# Fitting a minibinder to an ankyrin repeat protein

The target is an ankyrin repeat domain-containing protein from Actinomycetes: MLAGLLWQRLNAAMENTWTPAHQAVEDEDAETLAQLLARGVDPDEVCDNMTLLTHAIDMEGDGALQSGNPLTVRTAAVLLAFGADPKLPDPDGKTPMDLALDYGHDLAAKLLQGHISE

The starting minibinder is: SDKVDAIIDRLIEGAKPTIEAIKQSKTKSLRAIKILKKKNKSPEIQEALDDAEEAVLNAIAIARFQLFLELLPKFEADLAKLAAEEAEEEGQ

A model of the two together, with the target as the first chain:
């Protein structure tokens, strides 16, 4: 039934199931993330319209905004250490620096700038 | 078919701002619940936060169904247009 096909495609478009690496970023689990990257997970892996690096900055920025805790770069730093491209935009064209500036994440911006200058 | 898939792709793309807003609302709501669970360890508060998480997931499911109901008449109209176009091509 064709209405069921539309429903199935809408469900797929709204699916928000993280890959193991993206789940580690969402959980702020830098150790698990490093282990996955060491086993060969692509540090530029895309899930749910975000690269791992843009996801890390989104989680760090939003988490700090909601909690009032200081901004951190723990998972972003791990990704960059394993070769994530600091300039690679997500599918919507947002770069890691764009998100860092949007959140006022000065530490992430400095970290990204250091890797971009290389 | 390829043409039906193209109709669906176009409808999904047109709804992309709404789809992304719903997905962001889910992500940020679940983050808020996780933060509160870390700050409040009592079993009663943990249970209330589990209930809140279920309520968030239910609200997202409802929002998805409401978007489906919004798209459905547009899809049916596009299918009718496709059927008319194919009947005209067959008659030539």

The target site has a hydrophobic helix bearing L2, L6, W7, L10 and M14, and an acidic region that includes E26, D48, D58, D62 and D92. The binder's first helix runs across both, while its second lies against the hydrophobic part.

All structures here, and all judgments of whether binding rises, falls or holds, are computed rather than measured. Each step makes one or more changes to the binder and is compared with the parent, the best design so far.

## The acidic region and the hydrophobic helix

Problem 1. Give a verdict on E20->K: tighter, looser, or the same binding?

Solution. Tighter, by prediction. In the first helix, E20 has no stable partner, whereas K20 forms a salt bridge with target D92. Placing a positive charge where a negative one sits near an aspartate plausibly outweighs the loss of a hydrogen bond from binder K34 to the backbone of target E26. This variant becomes the parent.

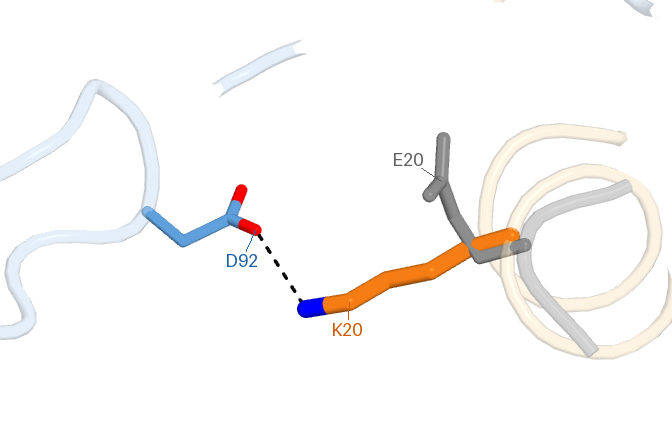
E20->K beside target D92, with the old side chain gray, the new one orange and the target's residue blue. In every panel, a dashed line is a polar contact in that particular model; some don't hold up in repeat predictions, and the text doesn't count them.

Problem 2. I only have budget for variants that improve binding. Does Q24->R + T27->L qualify?

Solution. It qualifies; predicted binding goes up. Q24 makes no lasting contact, but R24 forms a salt bridge with target D58 and a hydrogen bond to target Y103. One turn along, position 27 trades a hydrogen bond to target N16 for glancing contact with target W18, E26 and D58. The arginine looks the likelier contributor, though neither change is tested alone. Both are carried forward.

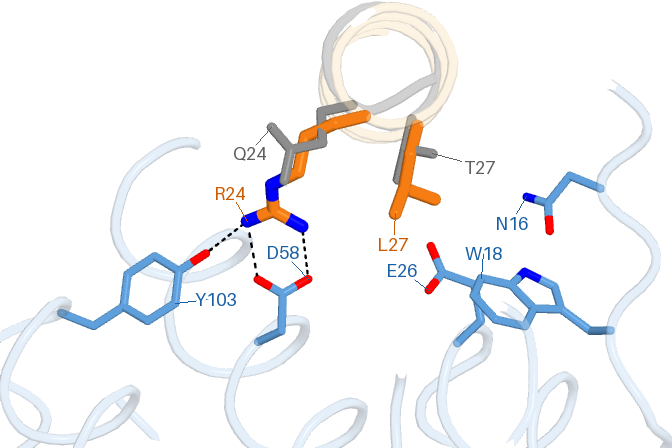
Q24->R + T27->L with target N16, W18, E26, D58 and Y103.

Problem 3. Would you expect K23->Y + F75->W to help this binder engage the target?

Solution. No, it is predicted to hinder engagement greatly. K23 rests on target M14, hydrogen-bonds to the backbone of target E15 and pairs with target D48. Tyrosine exchanges all this for packing against target N16 and W18. In the second helix, W75 keeps the contacts with target L2 and L6, but binder I8 loses target L6. Either the missing charge or the added bulk could be responsible. The parent stays.

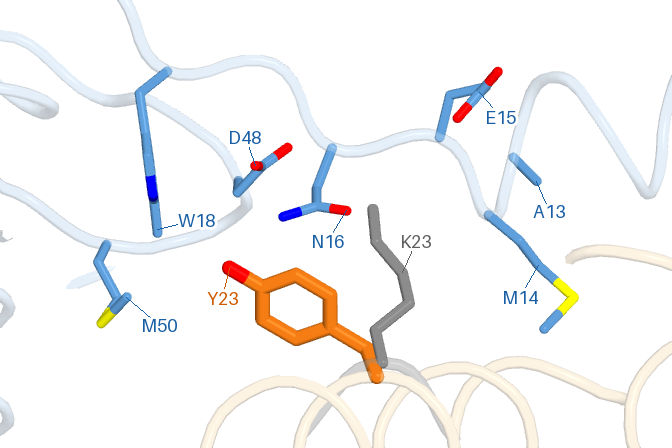
K23->Y among target M14, E15, N16, W18 and D48.

Problem 4. Is A32->G + K34->R + K39->M + F75->L likely to be harmful to binding?

Solution. No, it is predicted to be beneficial. G32 gives up a backbone hydrogen bond to target Q66. R34 moves its salt bridge from target D27 to E26, which it also lies against, and M39 packs against target S67 instead of bonding to its backbone. L75 leaves target L2 but keeps L6, while binder L71 gains target L6 and binder I12 gains target R9. A better overall fit may explain the gain, but no single change can claim it. All four enter the parent.

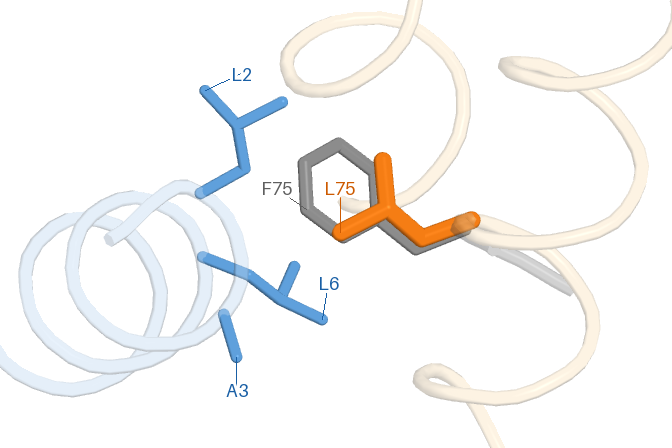
F75->L with target L2, A3 and L6.

## In and around the hydrophobic face

Problem 5. Does S25->I give tighter, looser, or the same binding?

Solution. About the same, as modelled. Neither serine nor isoleucine at this first-helix position holds a contact with the target, so the extra hydrophobic surface apparently has nothing to cover. The change is not kept.

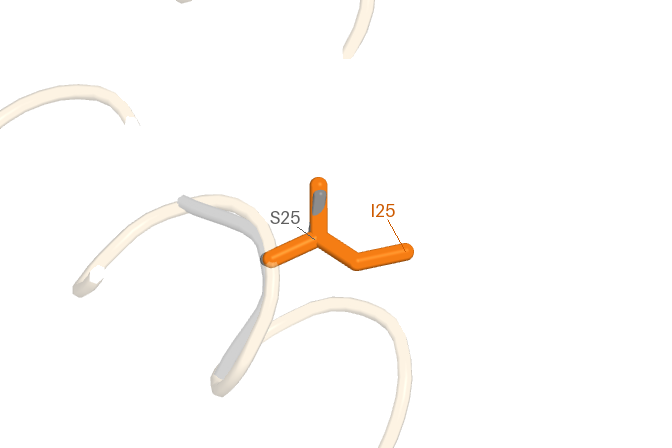
S25->I, with no target residue near enough to draw.

Problem 6. Only variants that improve binding make the budget. Does L27->E + R34->Y + F65->V + L71->Y qualify?

Solution. It doesn't; predicted binding falls sharply. In the parent, these positions meet target W18, E26, W7 and L6, respectively. The variant cannot be placed reliably, so its contacts are unknown. Adding an acid and removing a base near the acidic region may be costly, as may fitting tyrosine into a leucine's space. The parent stands.

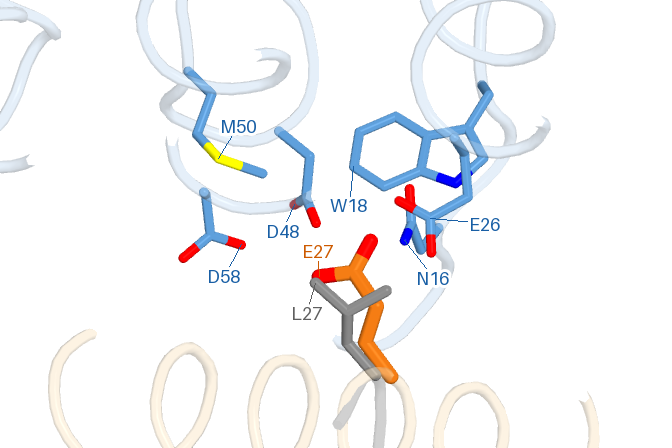
L27->E, overlaid on the parent's pose, near target W18, E26, D48 and D58.

Problem 7. Would you expect F65->V alone to help engagement?

Solution. No, predicted engagement seems unaffected. Valine still lies against target W7, so an aromatic ring appears unnecessary here. This suggests that the drop in step 6 involves the other changes, alone or in combination. The parent retains F65.

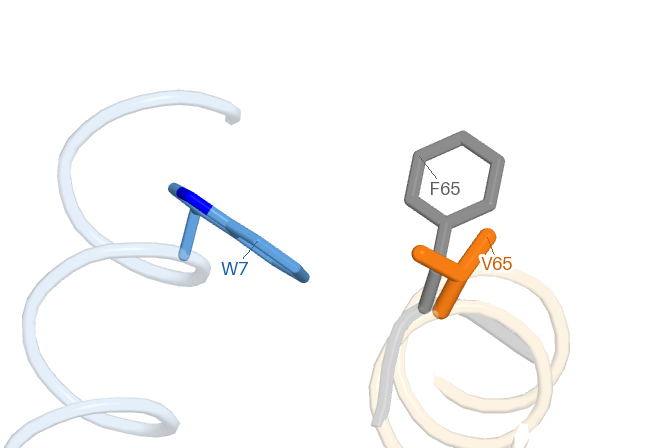
F65->V against target W7.

Problem 8. Is Q66->N likely to harm binding?

Solution. No, it is predicted to be neutral. This second-helix amide has no regular target partner at either length, so shortening it probably costs nothing at the interface. The parent is unchanged.

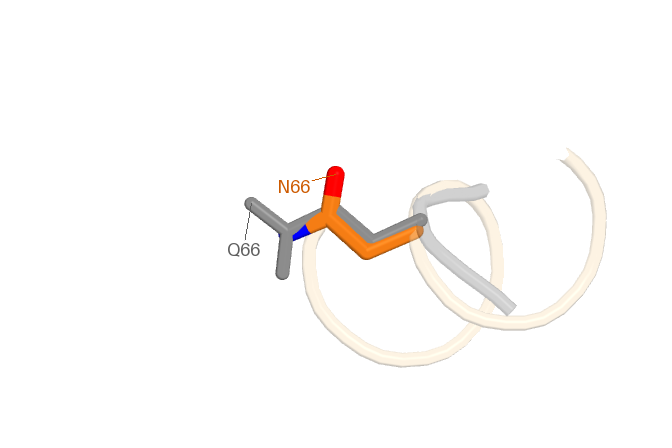
Q66->N, with no target residue within drawing range.

Problem 9. Give a verdict on F65->K + F68->S: tighter, looser, or the same?

Solution. Looser, by prediction. F65 covers target W7, and F68 sits against target A3, L6 and W7. K65 holds no contact, and S68 only grazes the helix. Binder V4 and I8 also lose target L2 and L6, respectively, although binder L72 picks up L6. Stripping hydrophobic cover from this patch is the likely cost, with each change's share unresolved. Neither is kept.

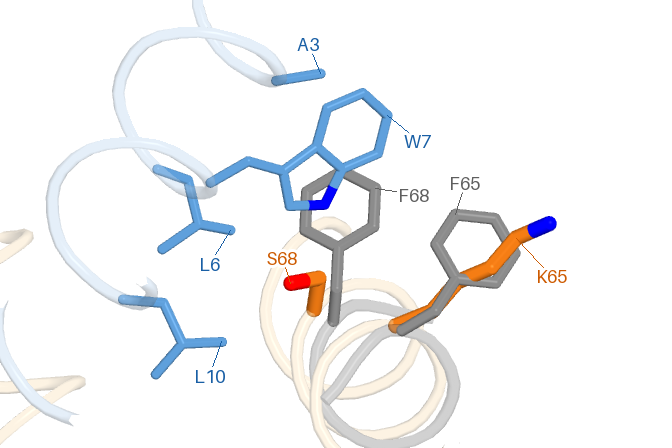
F65->K + F68->S with target A3, L6, W7 and L10.

## The middle of the interface and its flanks

Problem 10. Does I8->V + L27->F + M39->S + R64->E qualify for a budget reserved for improved binding?

Solution. It doesn't; computed binding goes far down. V8 keeps target L5, L6 and R9, F27 adds target M50 to W18, and S39 lets go of target S67. E64 still lies along target W7, L10, N11 and M14, but lacks arginine's hydrogen bond to N11. Binder K28 gains salt bridges to target D58 and D62, while binder R24 loses its bond to target Y103 and binder R34 its packing against target E26. Several losses may add up, and the parent stays.

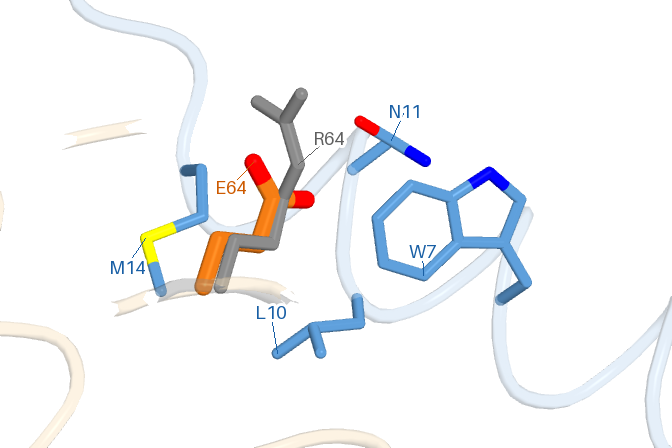
R64->E with target W7, L10, N11 and M14.

Problem 11. Should D9->S + K23->Q + R34->P + F65->W help the binder engage?

Solution. No, it is expected to hinder engagement severely. The first three changes remove salt bridges to target R9, D48 and E26, respectively, and proline may also disrupt the first helix. Q23 still meets target M14 and the nearby backbone, and W65 still meets target W7. New links from binder K28 to target D62 and binder G32 to target Q66 apparently cannot compensate. The variant is set aside.

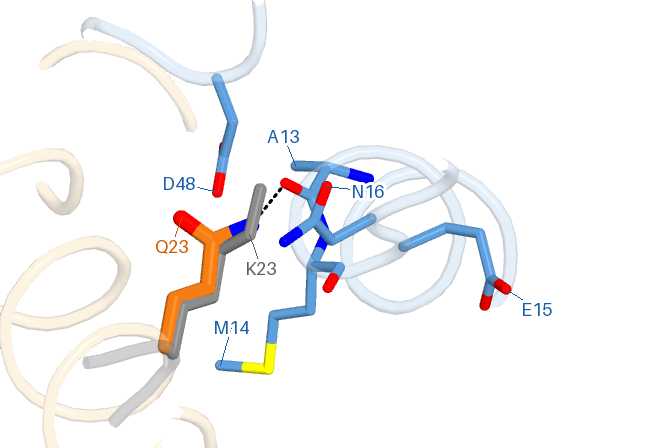
K23->Q with target A13, M14, E15, N16 and D48.

Problem 12. Is E13->D likely to be harmful?

Solution. No, it is computed to be neutral. The change preserves the charge at a first-helix position where neither side chain settles on the target. The parent keeps E13.

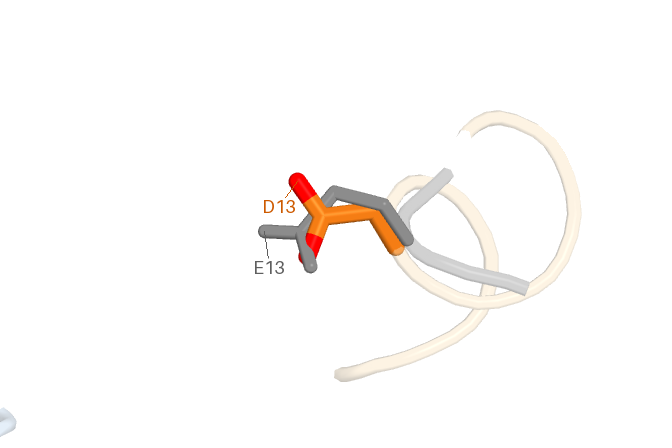
E13->D, with no target residue close enough to show.

Problem 13. Tighter, looser, or the same for P43->K?

Solution. Much the same, by prediction. Neither residue engages the target from this spot early in the second helix, so added positive charge seems of little use without a partner. The change is dropped.

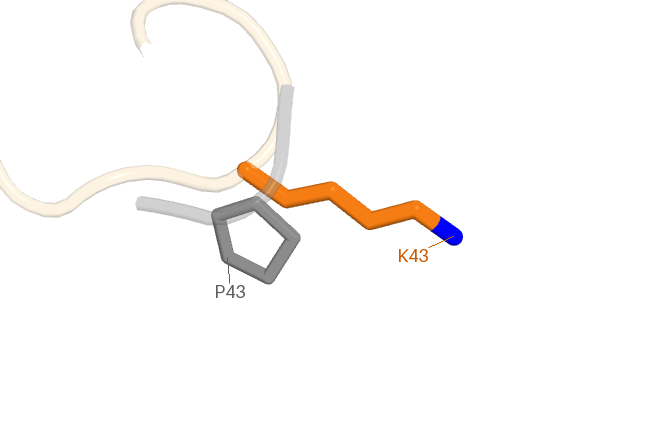
P43->K, with no target residue near enough to appear.

## Along the first helix and its neighbours

Problem 14. I can only afford improvements in binding. Does D5->E + I22->A + K28->R + L71->I qualify?

Solution. It doesn't; predicted binding is flat. E5 preserves the salt bridge to target R9, I71 stays against target L6, and A22 nearly loses target M14. R28 keeps target D62 and Q66 while adding a salt bridge to target D58 and a hydrogen bond to target Y103, but binder R24 loses its own bond to that tyrosine. Gains and losses may cancel. The parent remains.

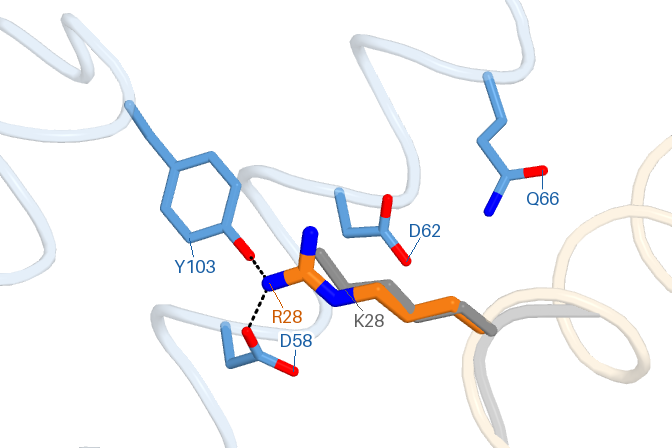
K28->R with target D58, D62, Q66 and Y103.

Problem 15. Would you expect I19->K to help engagement?

Solution. No, modelled engagement is about the same. Lysine loses target L10 but keeps target A13 and M14, presumably through its hydrocarbon stem. Among other shifts, binder K16 gains a salt bridge to target D92, while binder K23 loses its bond to the backbone of target E15 and binder M39 leaves target S67. These may roughly balance, and the parent keeps I19.

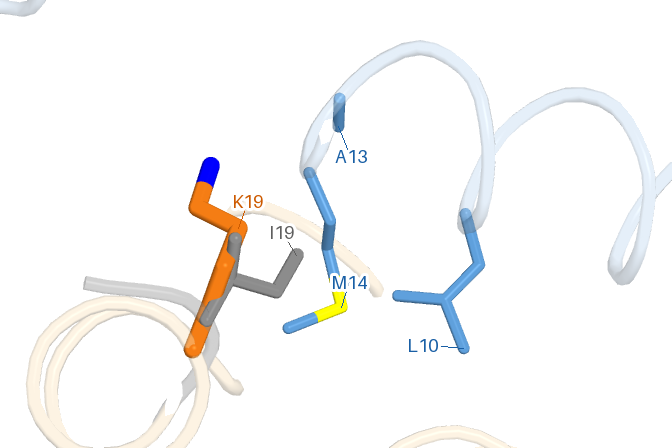
I19->K with target L10, A13 and M14.

Problem 16. Is D5->L + I22->Q + I35->S + R64->F likely to harm binding?

Solution. Yes, it is predicted to be very harmful. Position 5 loses its salt bridge to target R9. Q22 puts a polar group against target M14, and S35 only brushes target S67, where isoleucine covers both G63 and S67. F64 retains arginine's packing partners but not its hydrogen bond to target N11. That bond also disappears in step 10, which is suggestive, though neither step isolates it. Nothing is carried forward.

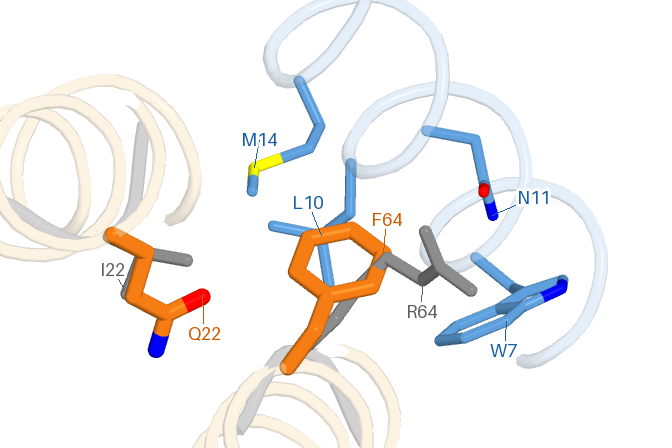
I22->Q + R64->F with target W7, L10, N11 and M14.

Problem 17. Give a verdict on L27->R + R34->K: tighter, looser, or the same?

Solution. Looser, as computed. R27 leaves target W18 to lie against target E26 and pair with target D58, while binder R24 loses both target D58 and Y103. K34 switches from target E26 to D27. The arginines at 24 and 27 may compete for one aspartate, so the new salt bridge merely replaces an old one. The parent stays.

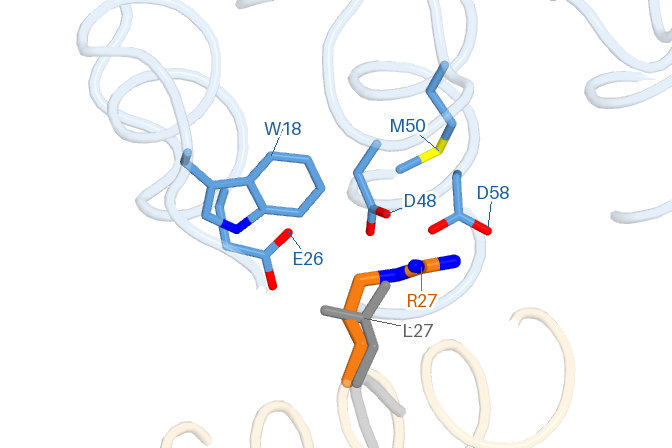
L27->R with target W18, E26, D48, M50 and D58.

Problem 18. With budget only for better binding, does I8->D + K28->L + L67->K + L72->Y qualify?

Solution. It doesn't; predicted binding drops steeply. In the parent, I8 meets target L5, L6 and R9, L67 meets target L10, L72 meets target A3, and K28 meets target D62 and Q66. No dependable pose emerges for the variant, so contacts cannot explain the result. Putting charges on the hydrophobic face while removing one from beside the acids is a plausible cause. The changes are discarded.

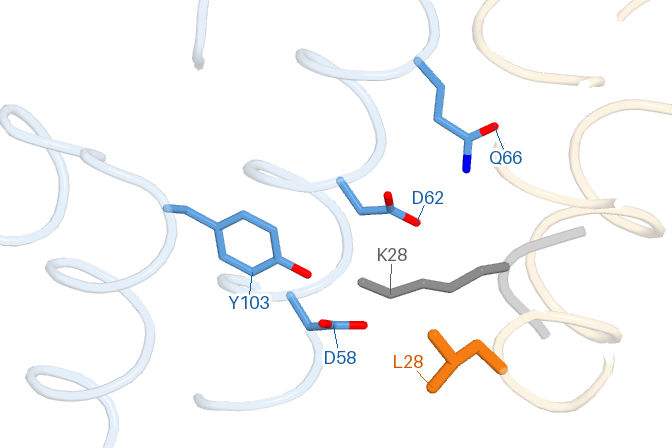
K28->L, overlaid on the parent's pose, with target D58, D62, Q66 and Y103.

## The whole interface

The best design comes from step 4 and carries E20->K + Q24->R + T27->L + A32->G + K34->R + K39->M + F75->L. It is predicted to bind far better than the start, and its interface is modelled with confidence.

Its sequence is: SDKVDAIIDRLIEGAKPTIKAIKRSKLKSLRGIRILKKMNKSPEIQEALDDAEEAVLNAIAIARFQLFLELLPKLEADLAKLAAEEAEEEGQ

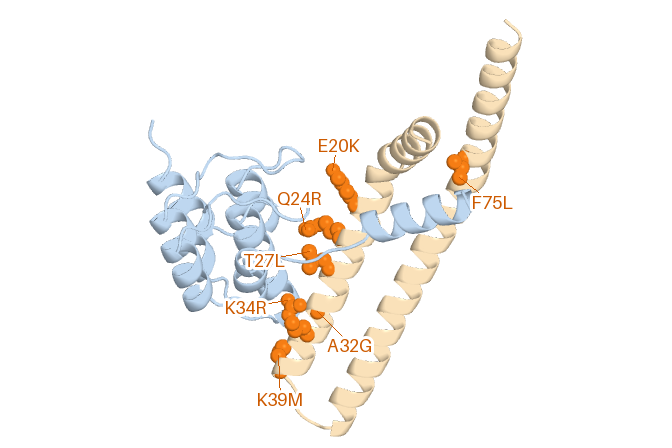
The final complex, with the target pale blue, the binder pale orange and side chains that differ from the start as orange spheres.

Against the target's hydrophobic helix, the predictions favor nonpolar side chains at binder positions 8, 12, 67, 68, 71, 72 and 75. Binder position 65 accepts valine as well as phenylalanine, and 19 tolerates lysine. Polar contacts border this face, with binder D5 and D9 pairing with target R9 and binder R64 bonding to target N11.

Across the acidic region, they favor positive side chains with partners in reach: binder K20 for target D92, K23 for D48, R24 for D58, R31 for E26, D58 and D62, and R34 for E26. Only K20 is supported by a change made alone. Binder L27 adds packing against target W18, as binder I35 and M39 do against target S67.

The predictions disfavor combinations that remove these salt bridges, replace R64, crowd another arginine in at 27, or put small polar or charged residues at 8, 67 or 68. The changes tried at binder positions 13, 25, 43 and 66, which lack target partners, bring no predicted gain.